The starting design was an antibody Fv modeled against a STAS domain-containing protein from Gemmatimonadota, where it rested mainly on loops.

Target sequence: MSSIAVVEAPVPSLVAPFRLTSDHRLDFRRASLEALAAAAQAGEPAVSIDLTRTIELDASGLGVLVLLQKRARERGLRTRLVNPARAVREMLQLTRLDSLFELVTLE

Starting design: VH: EVKLVESGGGLVQPGGSRKLSCAASGFTLSTYAIAWVRQAPGKGPEWVAFIIGIQSYKYYADTVTGRFTISRENAKNTLYLEMSSLRSEDTAMYYCARDSQREGYGERLEYWGQGTSVTVSS VL: DVVMTQTPLSLPVSLGDQASISCRSSQSLVDDNGRTFLHWYLQKPGQSPKLLIYKVSKRASGVPDRFSGSGSGTDFTLKISRVEAEDLGVYFCSQAFSEIPTFGGGTKLEIK

In silico complex, binder last:
């Protein structure tokens, strides 16, 4: 049972763009892997991607998130997706990839 | 102490160009969402452009897209707004403003500079 | 673009009065997680805007408790329970829901 009390949100490892789509794939991929490296260096238990303002996610963006999860798992880190919108959550469920990520809703 | 100081305003002719600077102190500029907001005389503020994340994702209002460029120079802890093809409608006080939180996404602007005035007139 | 409409444009008051300012958005400002991206700013004469209320009802640091915000969806209200001279100026609502934030046109709080 997760705590009901408001917990100070951790600083996310990386903020995602409003549209996490093919136009941003290479830049987001690079930034995600850099954020993973920094989180691992700092001894963090997870790499966190803030999706609070992300309103669009397509197959390219999803592919980057899956790559990130694979690389994080290899280094013993969880992959946390913060504040995913309903459309993002539904895409993860439909593709059966939701179990790969820690889905977190923060204020 | 968080401080933002804008500069580079002045009188410019229509079609001209101007580069605004915002010198930041008391925080590391690259770790916050930072915006340019302008306010024409007697009008409400207007979000012009902002930059978020370490990636420097850049967003522009439709009214300035293609004419204005936001950038930052991390070594100088300074934000810039390059303005070209200026029009009389661009006449305003230009402020830089910072999000309240590190790694924020421009949700709320807690810290503002005092502004620099740009007047576009023949 | 999300249009923010404020009423009234001017609100004359006597010191000590309660003041109420309305803000309406052209679309809902609530995201899928229930957060509402509506903020209020105060701009005193000759000054830059200052954040007053964020996320509808949360007071920014240093803001007295006589300021309160409320509302939901598209209709929002800022209230000042007892107006003081330092509260005079122009109040702006803003939304940060869309990709590019927008402000209302302002409500001038002034002495009768």
């Amino acid at each position: 049972m997760s705590s009901i009390a408001v917990v100070e949100a951790p600083v996310p490892s990386l903020v995602a763009p409003f549209r996490l789509t093919s136009d941003h794939r290479l830049d987001f991929r690079r930034a995600s892997l850099e954020a993973l490296a920094a989180a691992a260096q700092a001894g963090e238990p997870a790499v966190s991607i803030d999706l609070t303002r992300t309103i669009e996610l397509d197959a390219s963006g999803l592919g980057v998130l899956v790559l990130l999860q694979k690389r994080a798992r290899e280094r013993g880190l969880r992959t946390r997706l913060v504040n995913p919108a309903r459309a993002v959550r539904e895409m993860l469920q439909l593709t059966r990839l939701d179990s790969l990520f820690e889905l977190v809703t923060l204020e | 102490e968080v401080k933002l100081v804008e500069s580079g305003g002045g009188l410019v002719q229509p079609g001209g160009s101007r580069k605004l600077s915002c010198a930041a102190s008391g925080f590391t500029l690259s770790t916050y969402a930072i915006a340019w907001v302008r306010q024409a005389p007697g009008k409400g503020p207007e979000w012009v452009a902002f930059i978020i994340g370490i990636q420097s994702y850049k967003y522009y209002a439709d009214t300035v897209t293609g004419r204005f460029t936001i950038s930052r120079e991390n070594a100088k802890n300074t934000l810039y707004l390059e303005m070209s093809s200026l029009r009389s409608e661009d006449t305003a006080m230009y402020y830089c403003a910072r999000d309240s939180q590190r790694e924020g996404y421009g949700e709320r602007l807690e810290y503002w500079g005092q502004g620099t005035s740009v007047t576009v007139s023949s | 673009d999300v249009v923010m409409t404020q009423t009234p444009l001017s609100l004359p008051v006597s010191l000590g009065d309660q003041a109420s300012i309305s803000c309406r958005s052209s679309q809902s400002l609530v995201d899928d997680n229930g957060r509402t991206f509506l903020h209020w700013y105060l701009q005193k004469p000759g000054q830059s805007p200052k954040l007053l209320i964020y996320k509808v009802s949360k007071r920014a640091s240093g803001v007295p408790d006589r300021f309160s915000g409320s509302g939901s969806g598209t209709d929002f209200t800022l209230k000042i329970s007892r107006v003081e001279a330092e509260d005079l100026g122009v109040y702006f609502c803003s939304q940060a829901f869309s990709e590019i934030p927008t402000f209302g046109g302002g409500t001038k709080l002034e002495i009768k």

Residues were numbered sequentially along each chain, with binder residues marked heavy or light. Heavy Y57 and Y59 lay against target P17 and F18, respectively, while heavy Y105 and the light CDR3 backbone converged on target R53. Light D32 and N33 hydrogen-bonded to the target backbone between N83 and R86. All structures and binding effects were computed, and none was tested experimentally.

Heavy Y57S with light D32T was a predicted setback. The starting tyrosine had contacted target P17, and the aspartate target A85 and R86. The variant could not be placed reliably, so its contacts were unknown, and the starting design remained the parent.

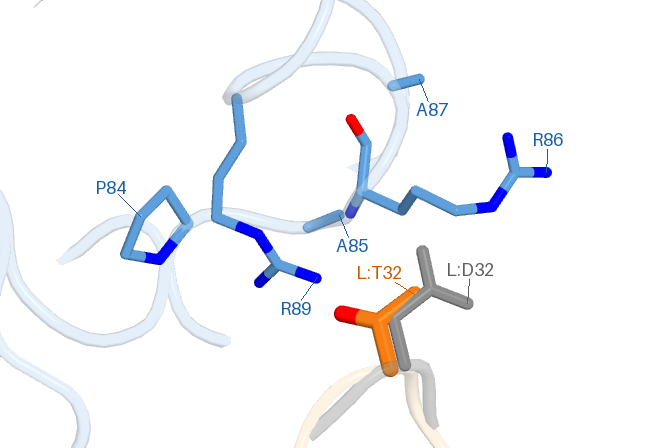
Light D32T overlaid on the parent's pose near target P84–A87 and R89, with the old side chain gray, the new orange and target residues blue. These views use one predicted model apiece and draw its polar contacts as dashes; only those that persist from model to model count as bonds in the text.

Modeling suggested that, upon heavy Y59G and light D32N, the binder lost affinity. Glycine removed the side chain that had covered target F18 and bonded to its backbone, a plausible cost, although no dependable pose emerged to confirm it.

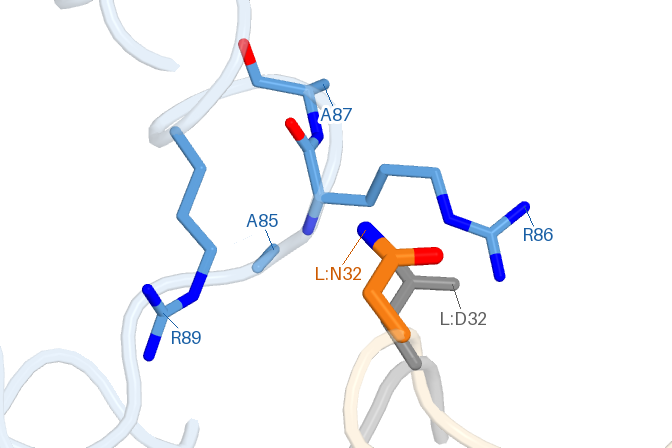
Light D32N beside target A85, R86, A87 and R89.

Once heavy Y59D and G106N were made, the predicted interaction was undermined. The ring against target F18 was again removed, whereas heavy G106 had made no stable contact. The pose was uncertain, leaving the cause unresolved.

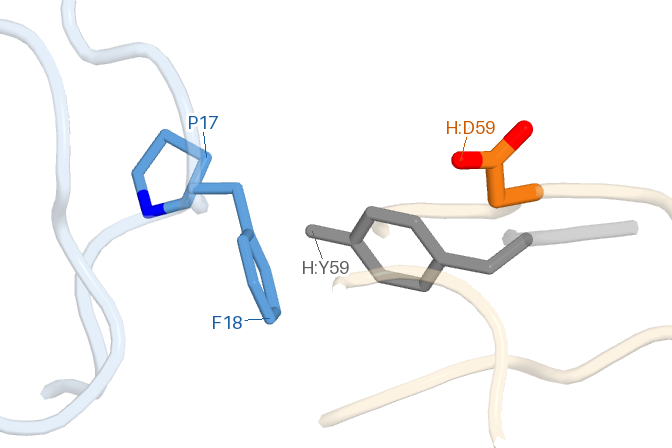
Heavy Y59D beside target P17 and F18.

The variant carrying heavy I54P and light F97K showed a computed gain in affinity and became the parent. Heavy position 54 made no persistent contact before or after, and light 97 exchanged a backbone hydrogen bond to target R53 for a glancing contact with F18. Light R35 shifted its hydrogen bond from target N83 to the target E107 backbone. These changes did not readily explain the gain.

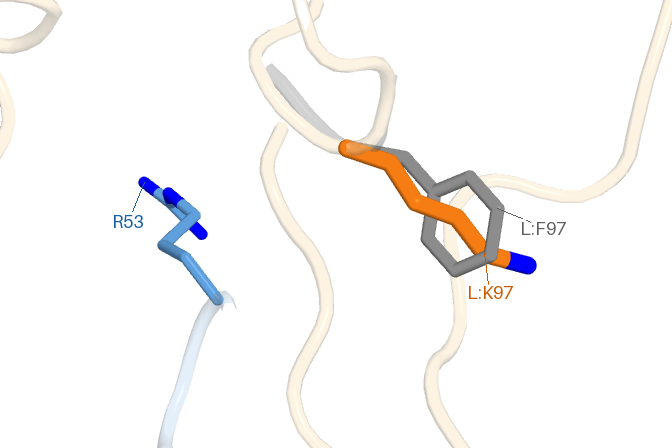
Light F97K beside target R53.

Judged against the parent, the heavy Q55A/E103R variant had a far firmer predicted hold, and both substitutions were carried forward. Where glutamate had touched only target P12, the longer arginine lay along V11, P12 and S13. Heavy A55 bonded through its backbone to target R30, and heavy Y57 took over the glutamine's bond to the target V15 backbone. Together these changes apparently outweighed a lost salt bridge between light E99 and target R19.

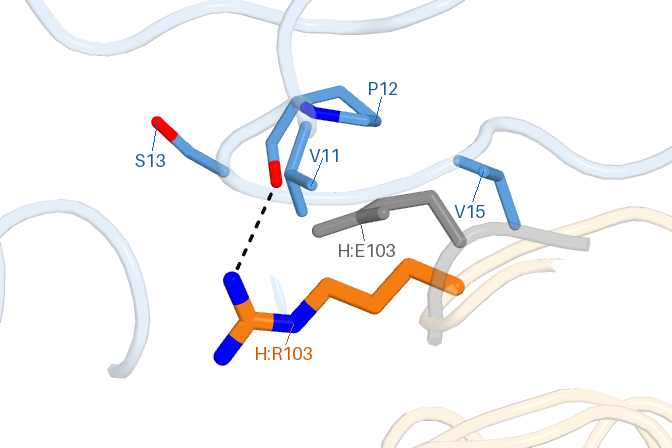
Heavy E103R beside target V11, P12, S13 and V15.

For heavy Y105F with light D32S, the prediction was a setback. Phenylalanine preserved the packing but, lacking a hydroxyl, lost hydrogen bonds to the backbone of target D50, T52 and R53. Serine kept the bond to target R86 but no longer packed against it or A85.

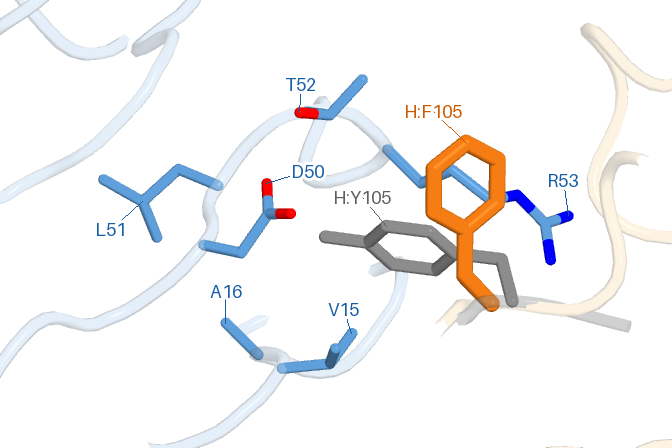
Heavy Y105F among target V15, A16 and D50–R53.

Upon heavy Y105F and E107G, the modeled binder gained affinity, and this variant became the parent. Phenylalanine contacted only target R53, and glycine removed a salt bridge to that residue. Meanwhile, heavy R103 formed a backbone-to-backbone hydrogen bond with target V15. A more flexible loop may have allowed this pairing, although neither substitution was tested alone.

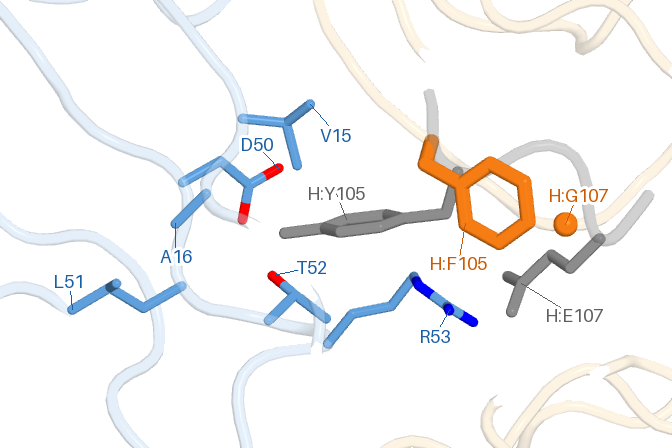
Heavy Y105F and E107G near target V15, A16 and D50–R53.

With heavy R103G and E110A in place, the computed interaction was weakened. Arginine had rested on target V11 and bonded to the backbone of P12, S13 and V15, but glycine only grazed this segment. Heavy position 110 had no lasting contact in either form, making the arginine's removal the likelier cause.

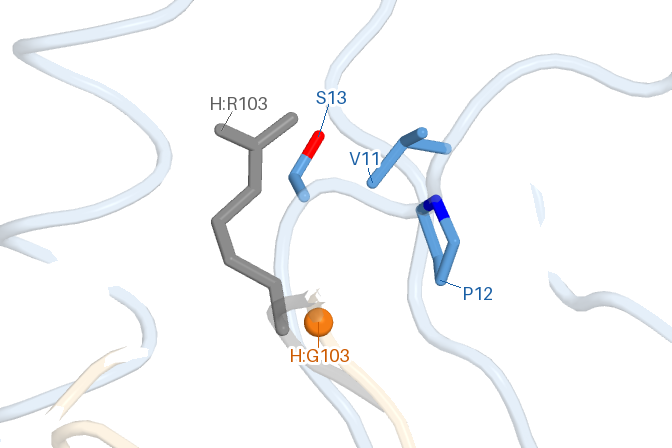
Heavy R103G beside target V11, P12 and S13.

The heavy P54R/Y57F variant showed a predicted loss in affinity. Proline, which by now lay against target L14, gave way to an arginine without a stable partner. Phenylalanine retained target P17, H24 and F28 but lost A16, D27 and V15, including the backbone hydrogen bond, suggesting that the hydroxyl had helped seat the ring.

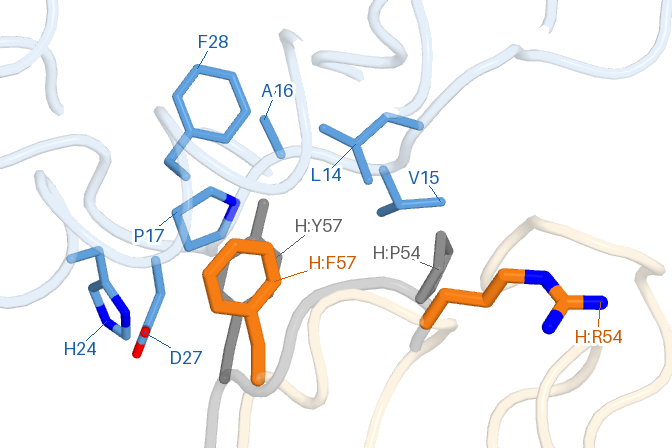
Heavy Y57F and P54R near target L14–P17, H24, D27 and F28.

Relative to the parent, heavy F105Y with light N33R gave a looser modeled hold. The restored tyrosine added contact with target F18 and a backbone bond to R53. Arginine, however, kept only the bond to target P84, giving up N83, R89 and T105, and was probably too long for a site that suited a compact amide.

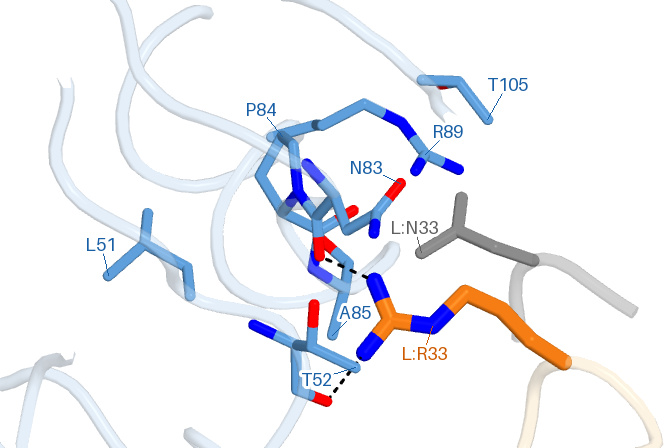
Light N33R near target N83–A85, R89 and T105.

Heavy R103Q with light S98N amounted to a large predicted setback. Glutamine still touched target V11 and P12 but made none of the arginine's hydrogen bonds. Light position 98 lost its backbone bond to target R53, and light N33 its bonds to target N83 and P84, so both chains appeared to suffer.

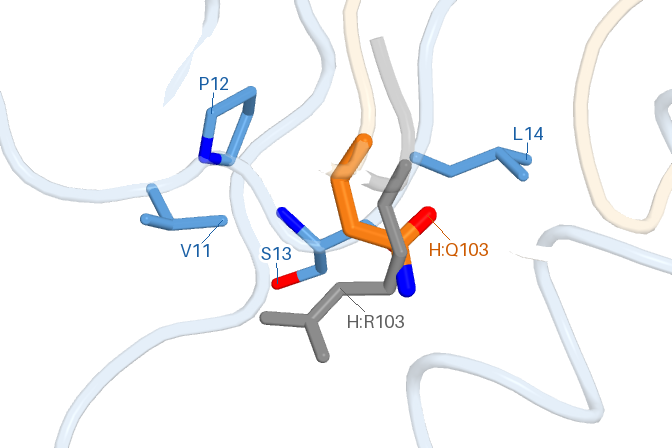
Heavy R103Q beside target V11–L14.

Modeling indicated that heavy F50R and G104F cost the binder much of its affinity. Heavy position 50 stayed marginal, while the new phenylalanine pressed against target T52 and R53. Heavy R103 lost its bonds to target P12 and V15, suggesting that bulk in place of the neighboring glycine displaced the loop.

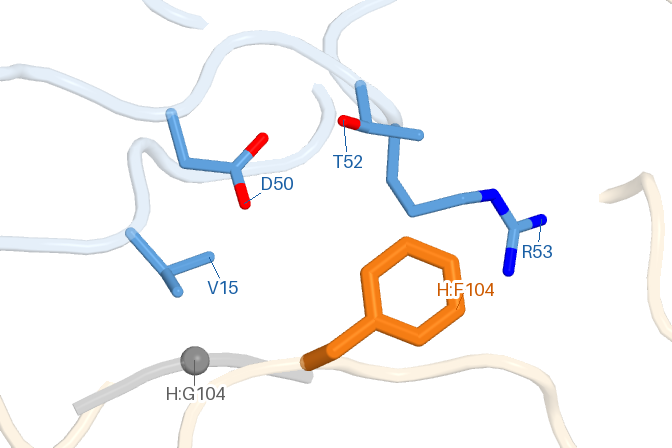
Heavy G104F among target V15, D50, T52 and R53.

Once heavy Y57H and light F37H were introduced, the predicted interaction was severely undermined. The smaller, more polar ring at heavy 57 reached only target P17 and F28, and light H37 scarcely met target T52, on which phenylalanine had rested. The pairing of heavy R103 with target V15 also disappeared.

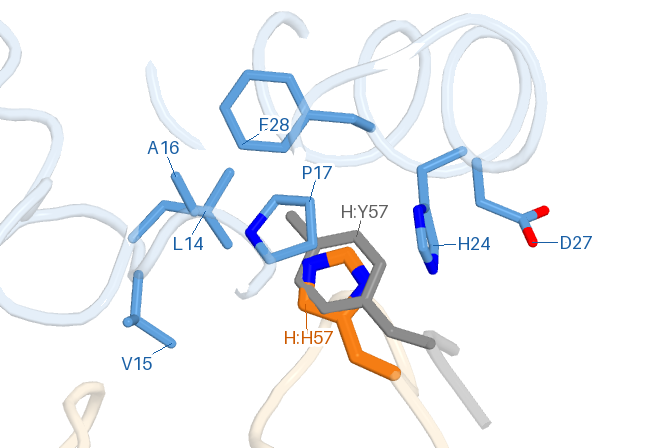
Heavy Y57H near target L14–P17, H24, D27 and F28.

The variant with heavy F105Q and light D32S showed a large computed loss in affinity. Glutamine added hydrogen bonds to target D50 and R53, but serine lost target A85, and heavy Y57 and R103 each gave up an interaction with target V15. The new polar contacts apparently did not compensate.

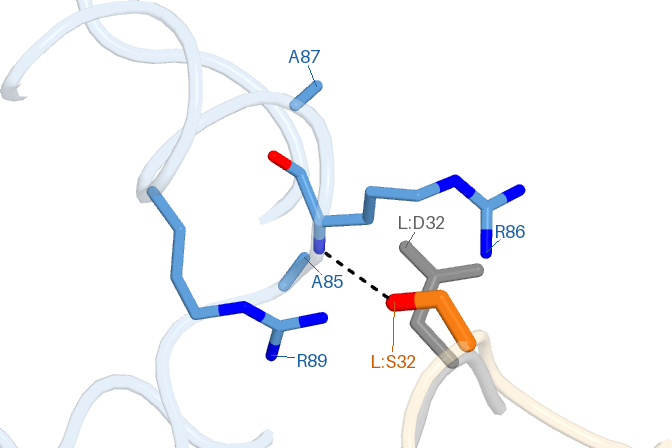
Light D32S beside target A85, R86, A87 and R89.

The best design carried heavy I54P, Q55A, E103R, Y105F and E107G with light F97K. Its interface was modeled with confidence, and it was predicted to bind far better than the starting design.

Final design: VH: EVKLVESGGGLVQPGGSRKLSCAASGFTLSTYAIAWVRQAPGKGPEWVAFIIGPASYKYYADTVTGRFTISRENAKNTLYLEMSSLRSEDTAMYYCARDSQRRGFGGRLEYWGQGTSVTVSS VL: DVVMTQTPLSLPVSLGDQASISCRSSQSLVDDNGRTFLHWYLQKPGQSPKLLIYKVSKRASGVPDRFSGSGSGTDFTLKISRVEAEDLGVYFCSQAKSEIPTFGGGTKLEIK

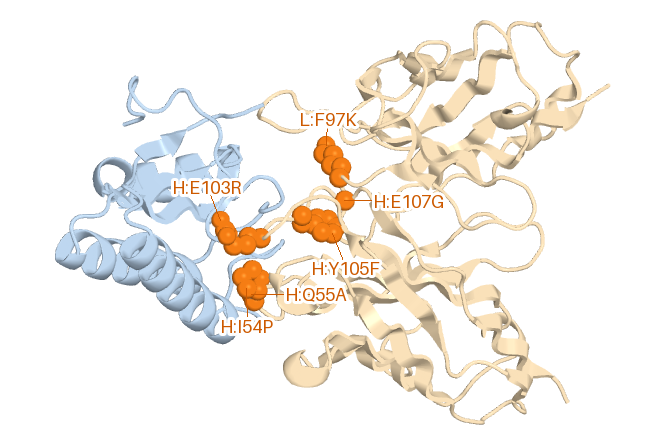
The final complex, with the target pale blue, the binder pale orange and substituted side chains as orange spheres.

Overall, the predictions favored hydrogen bonds to the target's exposed loop backbone, supported by aromatic packing. Arginine at heavy 103 and tyrosine at heavy 57 held target V11–P17, tyrosine at heavy 59 covered F18, and phenylalanine at heavy 105, accompanied by glycine at 107, met R53. Short polar side chains at light D32 and N33 suited target N83–R89, while light F37 and S98 engaged T52 and R53. Because substitutions came in pairs, individual roles remained inferences. The models disfavored variants that trimmed the tyrosines at heavy 57 or 59, replaced heavy R103 or light D32, or added bulk at heavy 104 or light 33, even when new contacts formed elsewhere.